Interviewer: What surface does this nanobody cover on its target, bacterial holo-[acyl-carrier-protein] synthase?
The target sequence: MLDIEIKGTGIDIIEVSRVNRLIDKYGDDFISKVFTENEWRYCSSKSNPSIHLSLRIAAKEAVAKALGWQKHSIPWKDIEYNVDDEVPKVILNGRLKALAVERGIHKIIVSGTHSKEYAVCNAIAVSK
The starting nanobody: QVKLQQSGGGLVQPGGSLRLSCAASESFSGVRLLGWYRQAPGNQRELVATIWKNNVKYYADSVKGRFTISRDNAKNTVYLQMNNLEPGDTAVYYCNLMKAVNGDDTVDYWGQGTQVTVSS

A model of the two together, with the target as the first chain:
């Protein structure tokens, strides 16, 4: 039995101005499709929510890549990016959780950062 | 500190409507998010609806299309219009005000709670 194995990696970068345009154009529909209740509450508490929302999108994209999700659309709400204790954590639900179980993935390690213009996140899917 | 006074609520039959109100002791200046949460006995408090400073609204899936959150800045009041009520909507409803303090720091204020009971 292997102790720990890297099963996949992913990285993604998101332009904050693009997220601003999506909010301006689609409002409630965009927000409710992509973000969990916890993500929205956290991000909307910030002075510039779009930066933090962009980081969640980057994280969701990175995680989907690390899990090997190959379908056209990501089930966005199946991936929650959480920062309760200053360390970002990913919570998987639904189809993405089922995929992780199928692939023997026990944990997803994420690290994200942002500037005023971009948000980036990487993800490492590990066994055990 | 901000005080939130709730009104409305009560007993209603399935399919009925209620409007909840929550009046704040000060203006909504500096408020990041206003919302309604609910808690049924034995359950955790859950989000029902929120409204952001730019009027972007977020609804729990279970109430989307039936509930509407709104606010009146002149009266420092946030509302929840609840239509087509179902027995599963039975809970104590709490209003929440999230106020900016410094930078990204916030403070939450909660109303006293209002019972909503949906039964035939």
């Amino acid at each position: 039995m292997l102790d720990i194995e890297i099963k996949g990696t992913g990285i993604d970068i998101i332009e904050v101005s693009r997220v601003n345009r999506l909010i301006d154009k689609y409002g409630d529909d965009f927000i409710s499709k992509v973000f969990t209740e916890n993500e929205w509450r956290y991000c909307s508490s910030k002075s510039n929510p779009s930066i933090h929302l962009s980081l969640r999108i980057a994280a969701k994209e990175a995680v989907a890549k690390a899990l090997g999700w190959q379908k056209h659309s990501i089930p966005w709400k199946d991936i929650e990016y959480n920062v309760d204790d200053e360390v970002p954590k990913v919570i998987l639900n639904g189809r993405l959780k089922a995929l992780a179980v199928e692939r023997g993935i026990h944990k997803i390690i994420v690290s994200g950062t942002h500037s005023k213009e971009y948000a980036v996140c990487n993800a490492i899917a590990v066994s055990k | 500190q901000v005080k939130l006074q709730q009104s409305g609520g009560g007993l209603v039959q399935p399919g009925g409507s209620l409007r909840l109100s929550c009046a704040a002791s000060e203006s909504f200046s500096g408020v990041r998010l206003l919302g309604w949460y609910r808690q049924a006995p034995g359950n955790q408090r859950e989000l029902v609806a929120t409204i952001w400073k730019n009027n972007v609204k977020y609804y729990a899936d279970s109430v989307k299309g039936r509930f509407t959150i709104s606010r009146d800045n002149a009266k420092n009041t946030v509302y929840l219009q609840m239509n087509n009520l179902e027995p599963g909507d039975t809970a104590v409803y709490y209003c929440n005000l999230m106020k900016a303090v410094n930078g990204d720091d916030t403070v939450d204020y909660w109303g006293q709670g209002t019972q909503v009971t949906v039964s035939s």

Designer: A mostly helical patch, with target Ile31 and Trp40 among charged residues such as Asp28, Glu37 and Arg41, and a loop carrying Lys46 and Ser47. Every structure and binding verdict here comes from computation, not experiment. Numbering runs sequentially along each chain, not by an antibody scheme.

Interviewer: How does the binder fare with p.Ser29Arg/p.Trp52Leu?

Designer: It ranks far better and becomes the reference, the design to beat. In CDR2, Trp52 lay against target Trp40 and Pro49; Leu52 meets Trp40 and Ser44. Binder Leu33 and Val56 gain packing, perhaps because the smaller side chain lets the loops settle. CDR1 position 29 makes no steady contact either way, though its share cannot be separated.

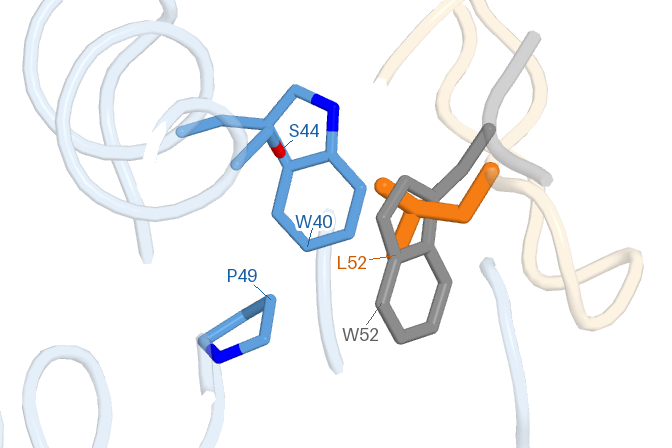
Binder p.Trp52Leu, old side chain gray and new orange, with target Trp40, Ser44 and Pro49 in blue. Only one of the repeated predictions is pictured each time, with dashes for its possible hydrogen bonds; the discussion ignores those that don't recur across predictions.

Interviewer: What about p.Arg32Glu/p.Tyr58Phe?

Designer: Computed binding goes down sharply, and no reliable pose emerges. Arg32, in CDR1, hydrogen-bonded to the target's Ser45 backbone. Tyr58, in CDR2, lay against target Ile31, Ser32, Glu37 and Trp40 and bonded to the Phe35 and Glu37 backbone. Both mutations remove hydrogen-bond donors, so either could be responsible.

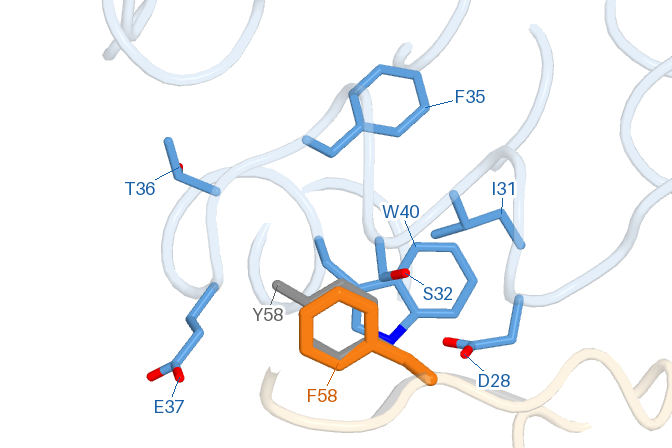
Binder p.Tyr58Phe, overlaid on the reference pose, near target Ile31, Phe35 and Glu37.

Interviewer: And p.Tyr58Lys/p.Asp108Asn?

Designer: That ranks far lower, with its placement uncertain. Lysine lacks tyrosine's broad ring, and neutral asparagine cannot keep the salt bridge from CDR3's Asp108 to target Arg41.

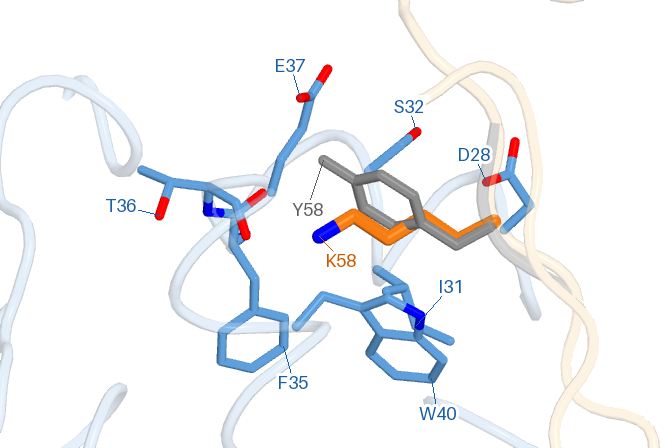
Binder p.Tyr58Lys, overlaid on the reference pose, near target Ile31, Glu37 and Trp40.

Interviewer: Where does p.Thr50Val/p.Leu52Ala/p.Asp104Tyr land?

Designer: Far below the reference, without a dependable pose. Valine lacks the hydroxyl with which CDR2's Thr50 bonded to target Trp40, alanine offers less packing surface, and tyrosine adds bulk where CDR3 met target Lys46. Any might contribute.

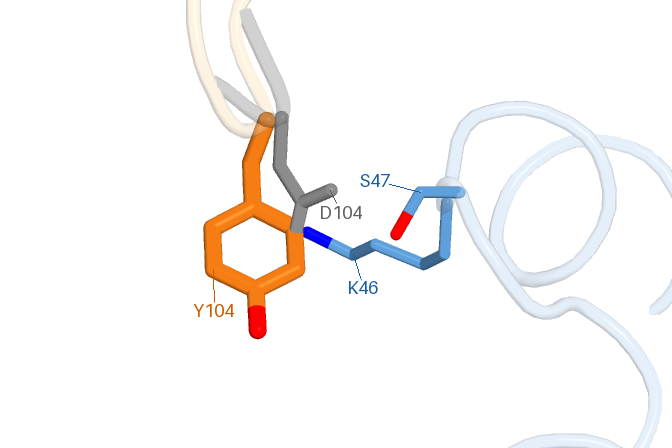
Binder p.Asp104Tyr, overlaid on the reference pose, near target Lys46 and Ser47.

Interviewer: What does p.Leu33Thr/p.Thr50Asn/p.Tyr58Arg do?

Designer: It ranks about level, so the reference stays. Thr33, in CDR1, still touches target Ser44, and Asn50 keeps the bond to Trp40. Arg58 retains Ile31, Trp40 and the Phe35 backbone, but nears the like-charged target Lys77. Binder Tyr37 and Asn96 lose their bonds to Arg41.

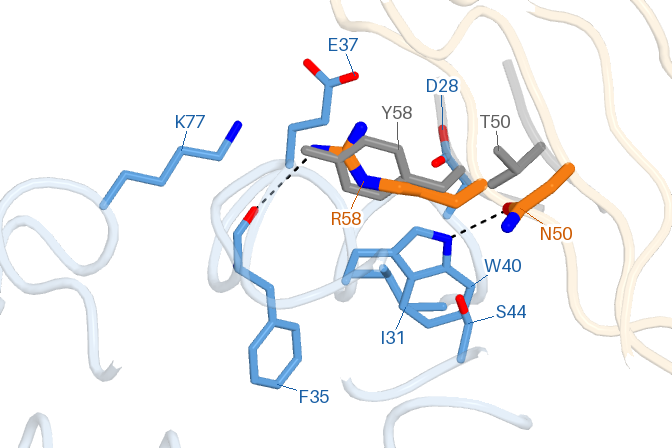
Binder p.Thr50Asn/p.Tyr58Arg with target Ile31, Phe35, Trp40 and Lys77.

Interviewer: How about p.Arg32Leu/p.Lys57Met/p.Tyr58Gly?

Designer: The calculation strongly disfavors it and finds no trustworthy pose. CDR2's Lys57 only grazed the target, so losing Arg32's hydrogen bond and Tyr58's whole side chain seems the likelier cause.

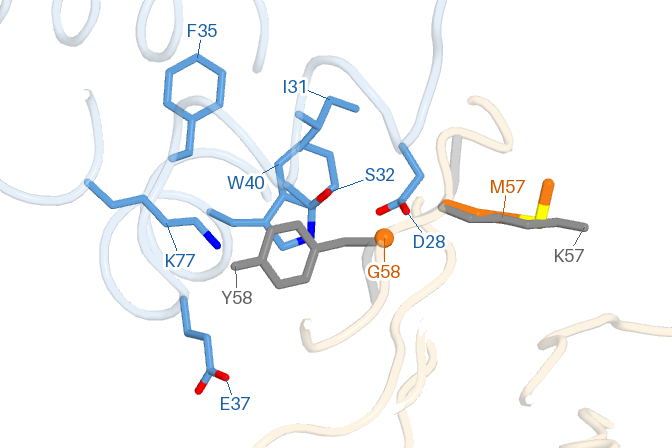
Binder p.Lys57Met/p.Tyr58Gly, overlaid on the reference pose, near target Asp28, Ile31 and Trp40.

Interviewer: And p.Tyr58Arg/p.Tyr59Lys?

Designer: This is superior by the score and becomes the reference. Arg58 lies against target Ile31, Glu37 and Trp40 and bonds to the Phe35 and Thr36 backbone. Next to it, Lys59 keeps tyrosine's packing and backbone bond with target Asp28. Added positive charge may suit these acidic neighbors, despite nearby Lys77 and the loss of its salt bridge to binder Asp61.

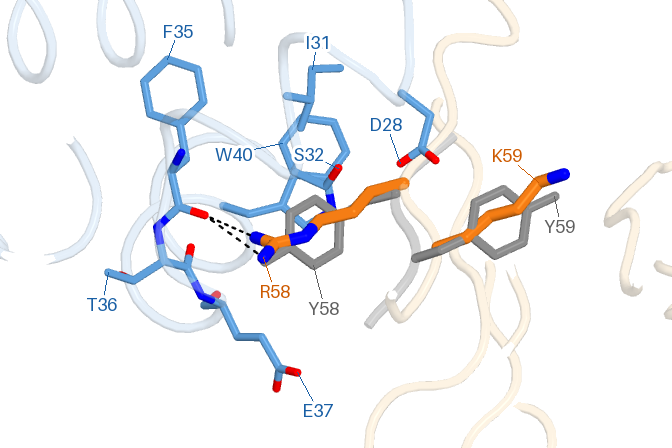
Binder p.Tyr58Arg/p.Tyr59Lys with target Asp28, Phe35, Thr36 and Glu37.

Interviewer: What happens with p.Arg32Gln/p.Met98Tyr?

Designer: It ranks much worse, and the pose is unresolved. Glutamine is shorter than Arg32, which reached the target's Ser45 and Lys46 backbone. Tyrosine may also fit poorly where CDR3's flexible Met98 rested on Ser45.

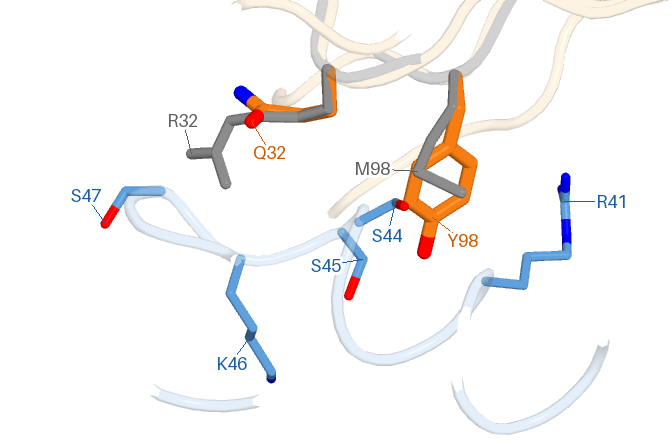
Binder p.Arg32Gln/p.Met98Tyr, overlaid on the reference pose, near target Ser45, Lys46 and Ser47.

Interviewer: And with p.Leu52Val/p.Arg58Lys/p.Asp108Gln?

Designer: Computed binding drops steeply, leaving no credible placement. Valine shortens the side chain facing target Trp40, lysine has fewer donors than arginine, and Gln108 gives up the charge that paired with Arg41.

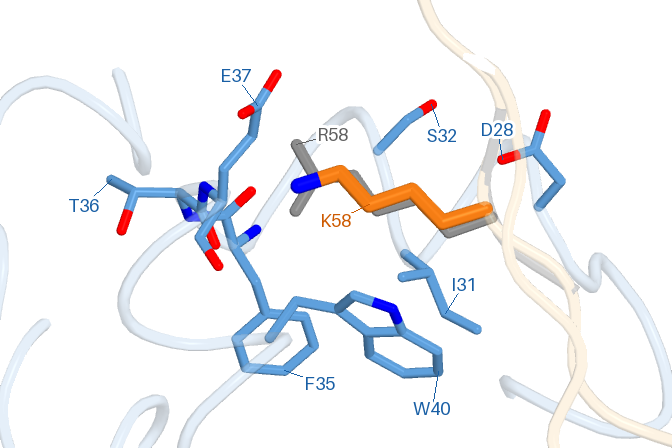
Binder p.Arg58Lys, overlaid on the reference pose, near target Phe35, Thr36 and Trp40.

Interviewer: How does p.Arg58Met/p.Lys59His compare?

Designer: It is roughly tied, and is not kept. Met58 loses the backbone bonds but covers target Ile31, Ser32 and Trp40 without repelling Lys77. His59 adds a hydrogen bond to Asp28. These changes may offset each other.

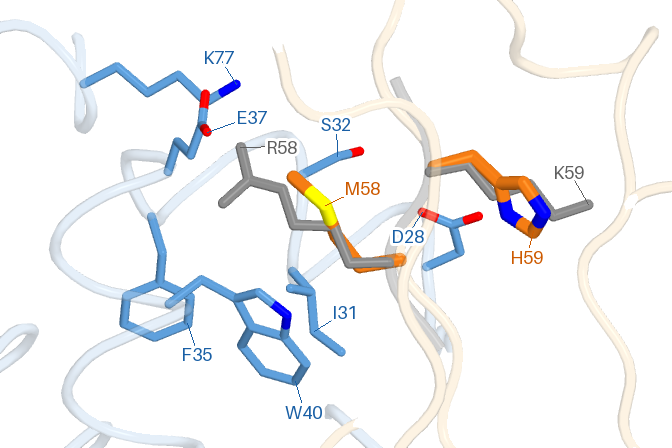
Binder p.Arg58Met/p.Lys59His with target Asp28, Ile31, Ser32 and Trp40.

Interviewer: What of p.Leu33Ile/p.Arg58Lys/p.Lys59Arg?

Designer: It is inferior by the score. Ile33 still meets target Ser44, while Lys58 keeps only its packing on Ile31 and Trp40. Arg59 gains a salt bridge to Asp28, but binder Lys64 loses its own, so that may be merely a trade.

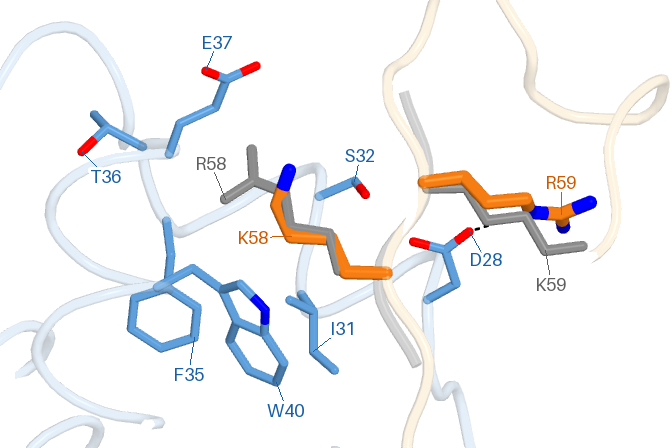
Binder p.Arg58Lys/p.Lys59Arg with target Asp28, Ile31, Ser32 and Trp40.

Interviewer: And p.Arg58Gly/p.Asn96Phe?

Designer: It ranks far lower, with no settled pose. Glycine has no side chain to cover target Ile31 and Trp40, and phenylalanine cannot make the hydrogen bond from CDR3's Asn96 to Arg41.

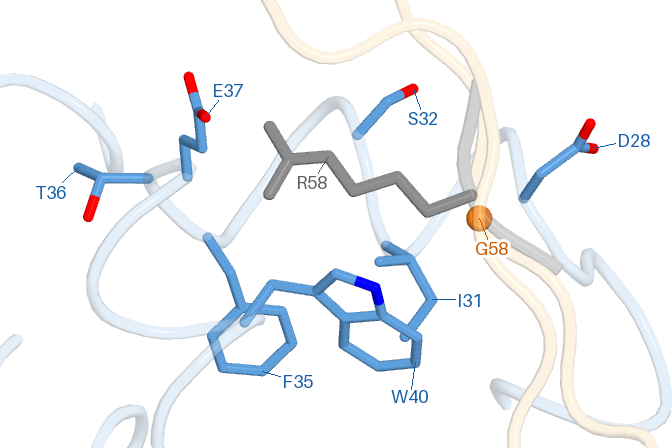
Binder p.Arg58Gly with target Ile31, Glu37 and Trp40.

Interviewer: How is p.Arg32His/p.Lys59Asn judged?

Designer: It is heavily disfavored, and its docking is uncertain. Histidine may not reach the target's Ser45 and Lys46 backbone as arginine did, while Asn59 removes a positive charge beside Asp28.

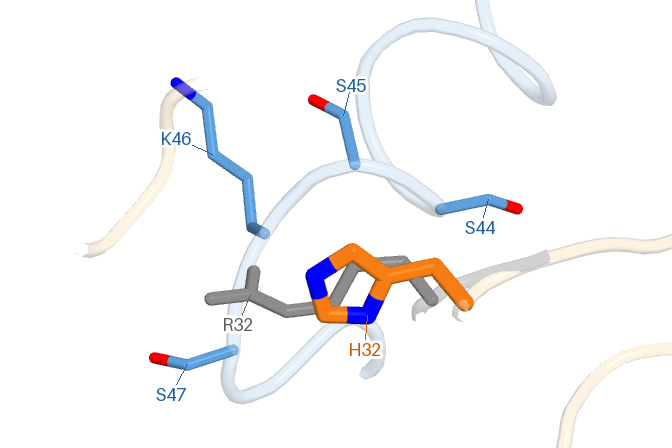
Binder p.Arg32His with target Ser45, Lys46 and Ser47.

Interviewer: What comes of p.Thr50Ser/p.Leu52Asn/p.Asn54Asp?

Designer: Computed binding goes up, making this the reference. Ser50 keeps the bond to target Trp40. Asn52 touches only Trp40, giving up Ser44 and Pro49, and Asp54, previously out of contact in CDR2, just brushes Pro49. Binder Leu33 now reaches Trp40 and Arg41, and framework Tyr37 bonds to Glu37. The gain may come from this resettling, though no mutation is isolated.

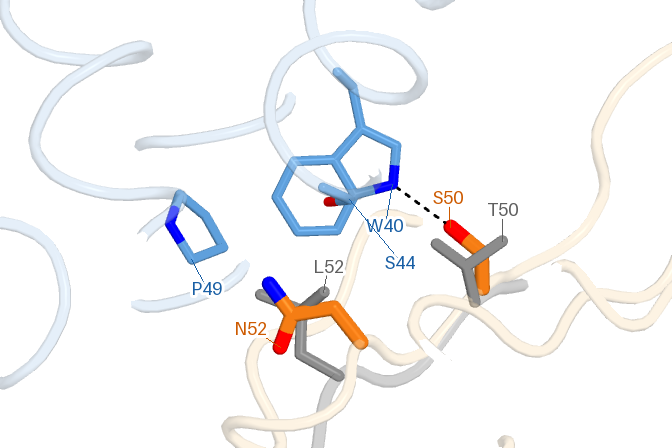
Binder p.Thr50Ser/p.Leu52Asn with target Trp40, Ser44 and Pro49.

Interviewer: And p.Arg58Leu/p.Lys59Tyr/p.Met98Leu?

Designer: The ranking hardly moves, so the reference holds. Leu58 covers target Ile31, Ser32 and Trp40, shedding both the Phe35 bond and the Lys77 repulsion. Tyr59 preserves the Asp28 contacts, and Leu98 keeps Ser45 but loses Arg41. Nonpolar packing appears sufficient at 58.

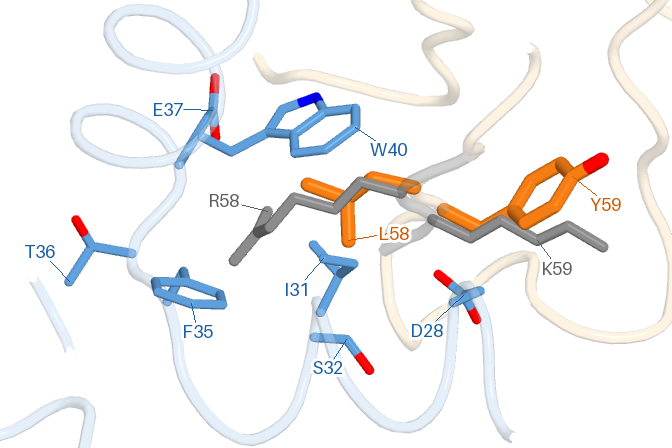
Binder p.Arg58Leu/p.Lys59Tyr with target Asp28, Ile31, Ser32 and Trp40.

Interviewer: What about p.Ser50Arg/p.Val56Leu/p.Asp104Ser?

Designer: It ranks far worse and cannot be placed reliably. Arginine may crowd target Trp40, and leucine may overfill the spot where CDR2's Val56 met Ile23, Ile31 and Trp40. Ser104 removes a negative charge beside Lys46.

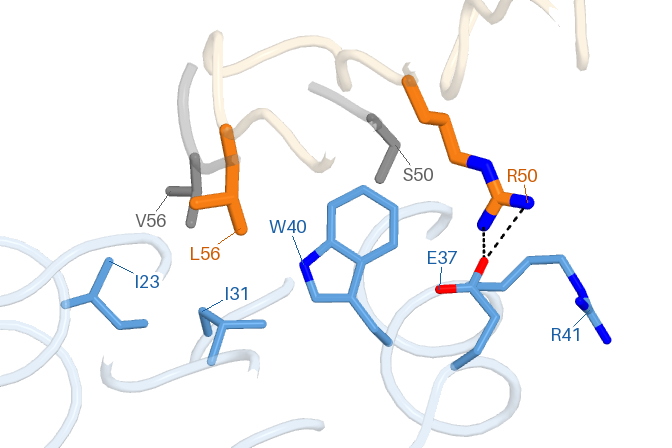
Binder p.Ser50Arg/p.Val56Leu, overlaid on the reference pose, near target Ile23, Ile31 and Trp40.

Interviewer: And p.Arg58Thr/p.Asp104Asn?

Designer: That ranks lower. Thr58 still touches target Ile31 and Trp40 but loses Ser32, Glu37 and the Phe35 bond. Asn104 keeps aspartate's contacts with Lys46 and Ser47, which points toward position 58, although the lost charge could also matter.

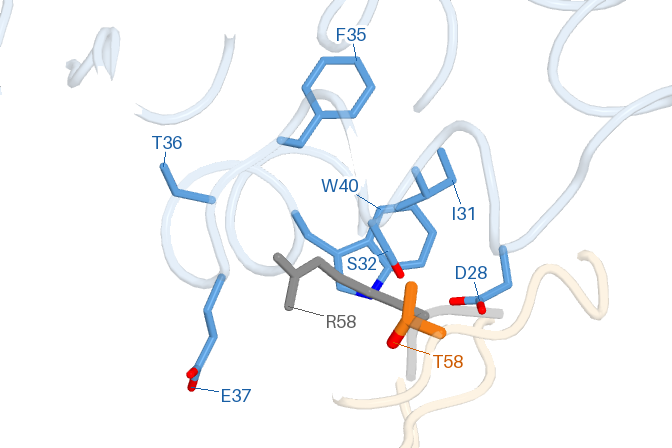
Binder p.Arg58Thr with target Ile31, Ser32, Phe35, Glu37 and Trp40.

Interviewer: Which design comes out on top?

Designer: The one carrying p.Ser29Arg/p.Thr50Ser/p.Trp52Asn/p.Asn54Asp/p.Tyr58Arg/p.Tyr59Lys. It ranks far above the start, with a confidently predicted interface.
Its sequence: QVKLQQSGGGLVQPGGSLRLSCAASESFRGVRLLGWYRQAPGNQRELVASINKDNVKRKADSVKGRFTISRDNAKNTVYLQMNNLEPGDTAVYYCNLMKAVNGDDTVDYWGQGTQVTVSS

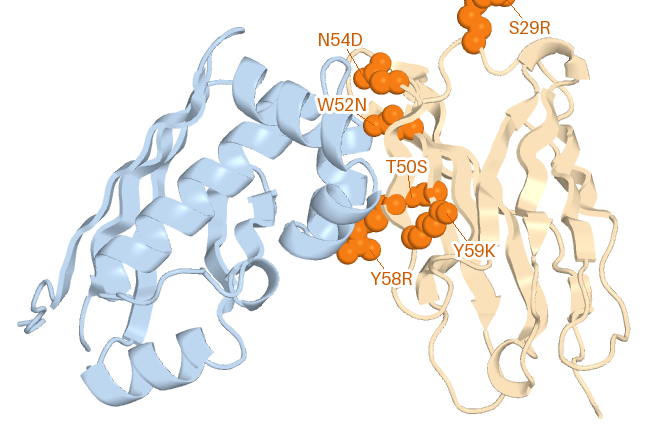
The final complex, target pale blue and binder pale orange, with side chains that differ from the start as orange spheres.

Interviewer: So what does this target want from a binder?

Designer: The predictions favor surrounding target Trp40 with modest side chains: a small hydrogen-bonding residue at binder position 50, asparagine or leucine at 52, plus Leu33 and Val56. Position 58 should cover target Ile31 and Trp40; arginine, tyrosine, methionine and leucine all appear in competitive designs. Position 59 holds target Asp28 through its backbone and accepts lysine, histidine or tyrosine.

They also favor keeping binder Arg32 against the target's Ser45 to Ser47 stretch, and Tyr37, Asn96 and Asp108 around target Arg41. Because mutations came in groups, the cautions are inferences: avoid replacing Arg32, neutralizing Asp108, putting valine or arginine at 50, or using glycine, threonine, lysine or phenylalanine at 58.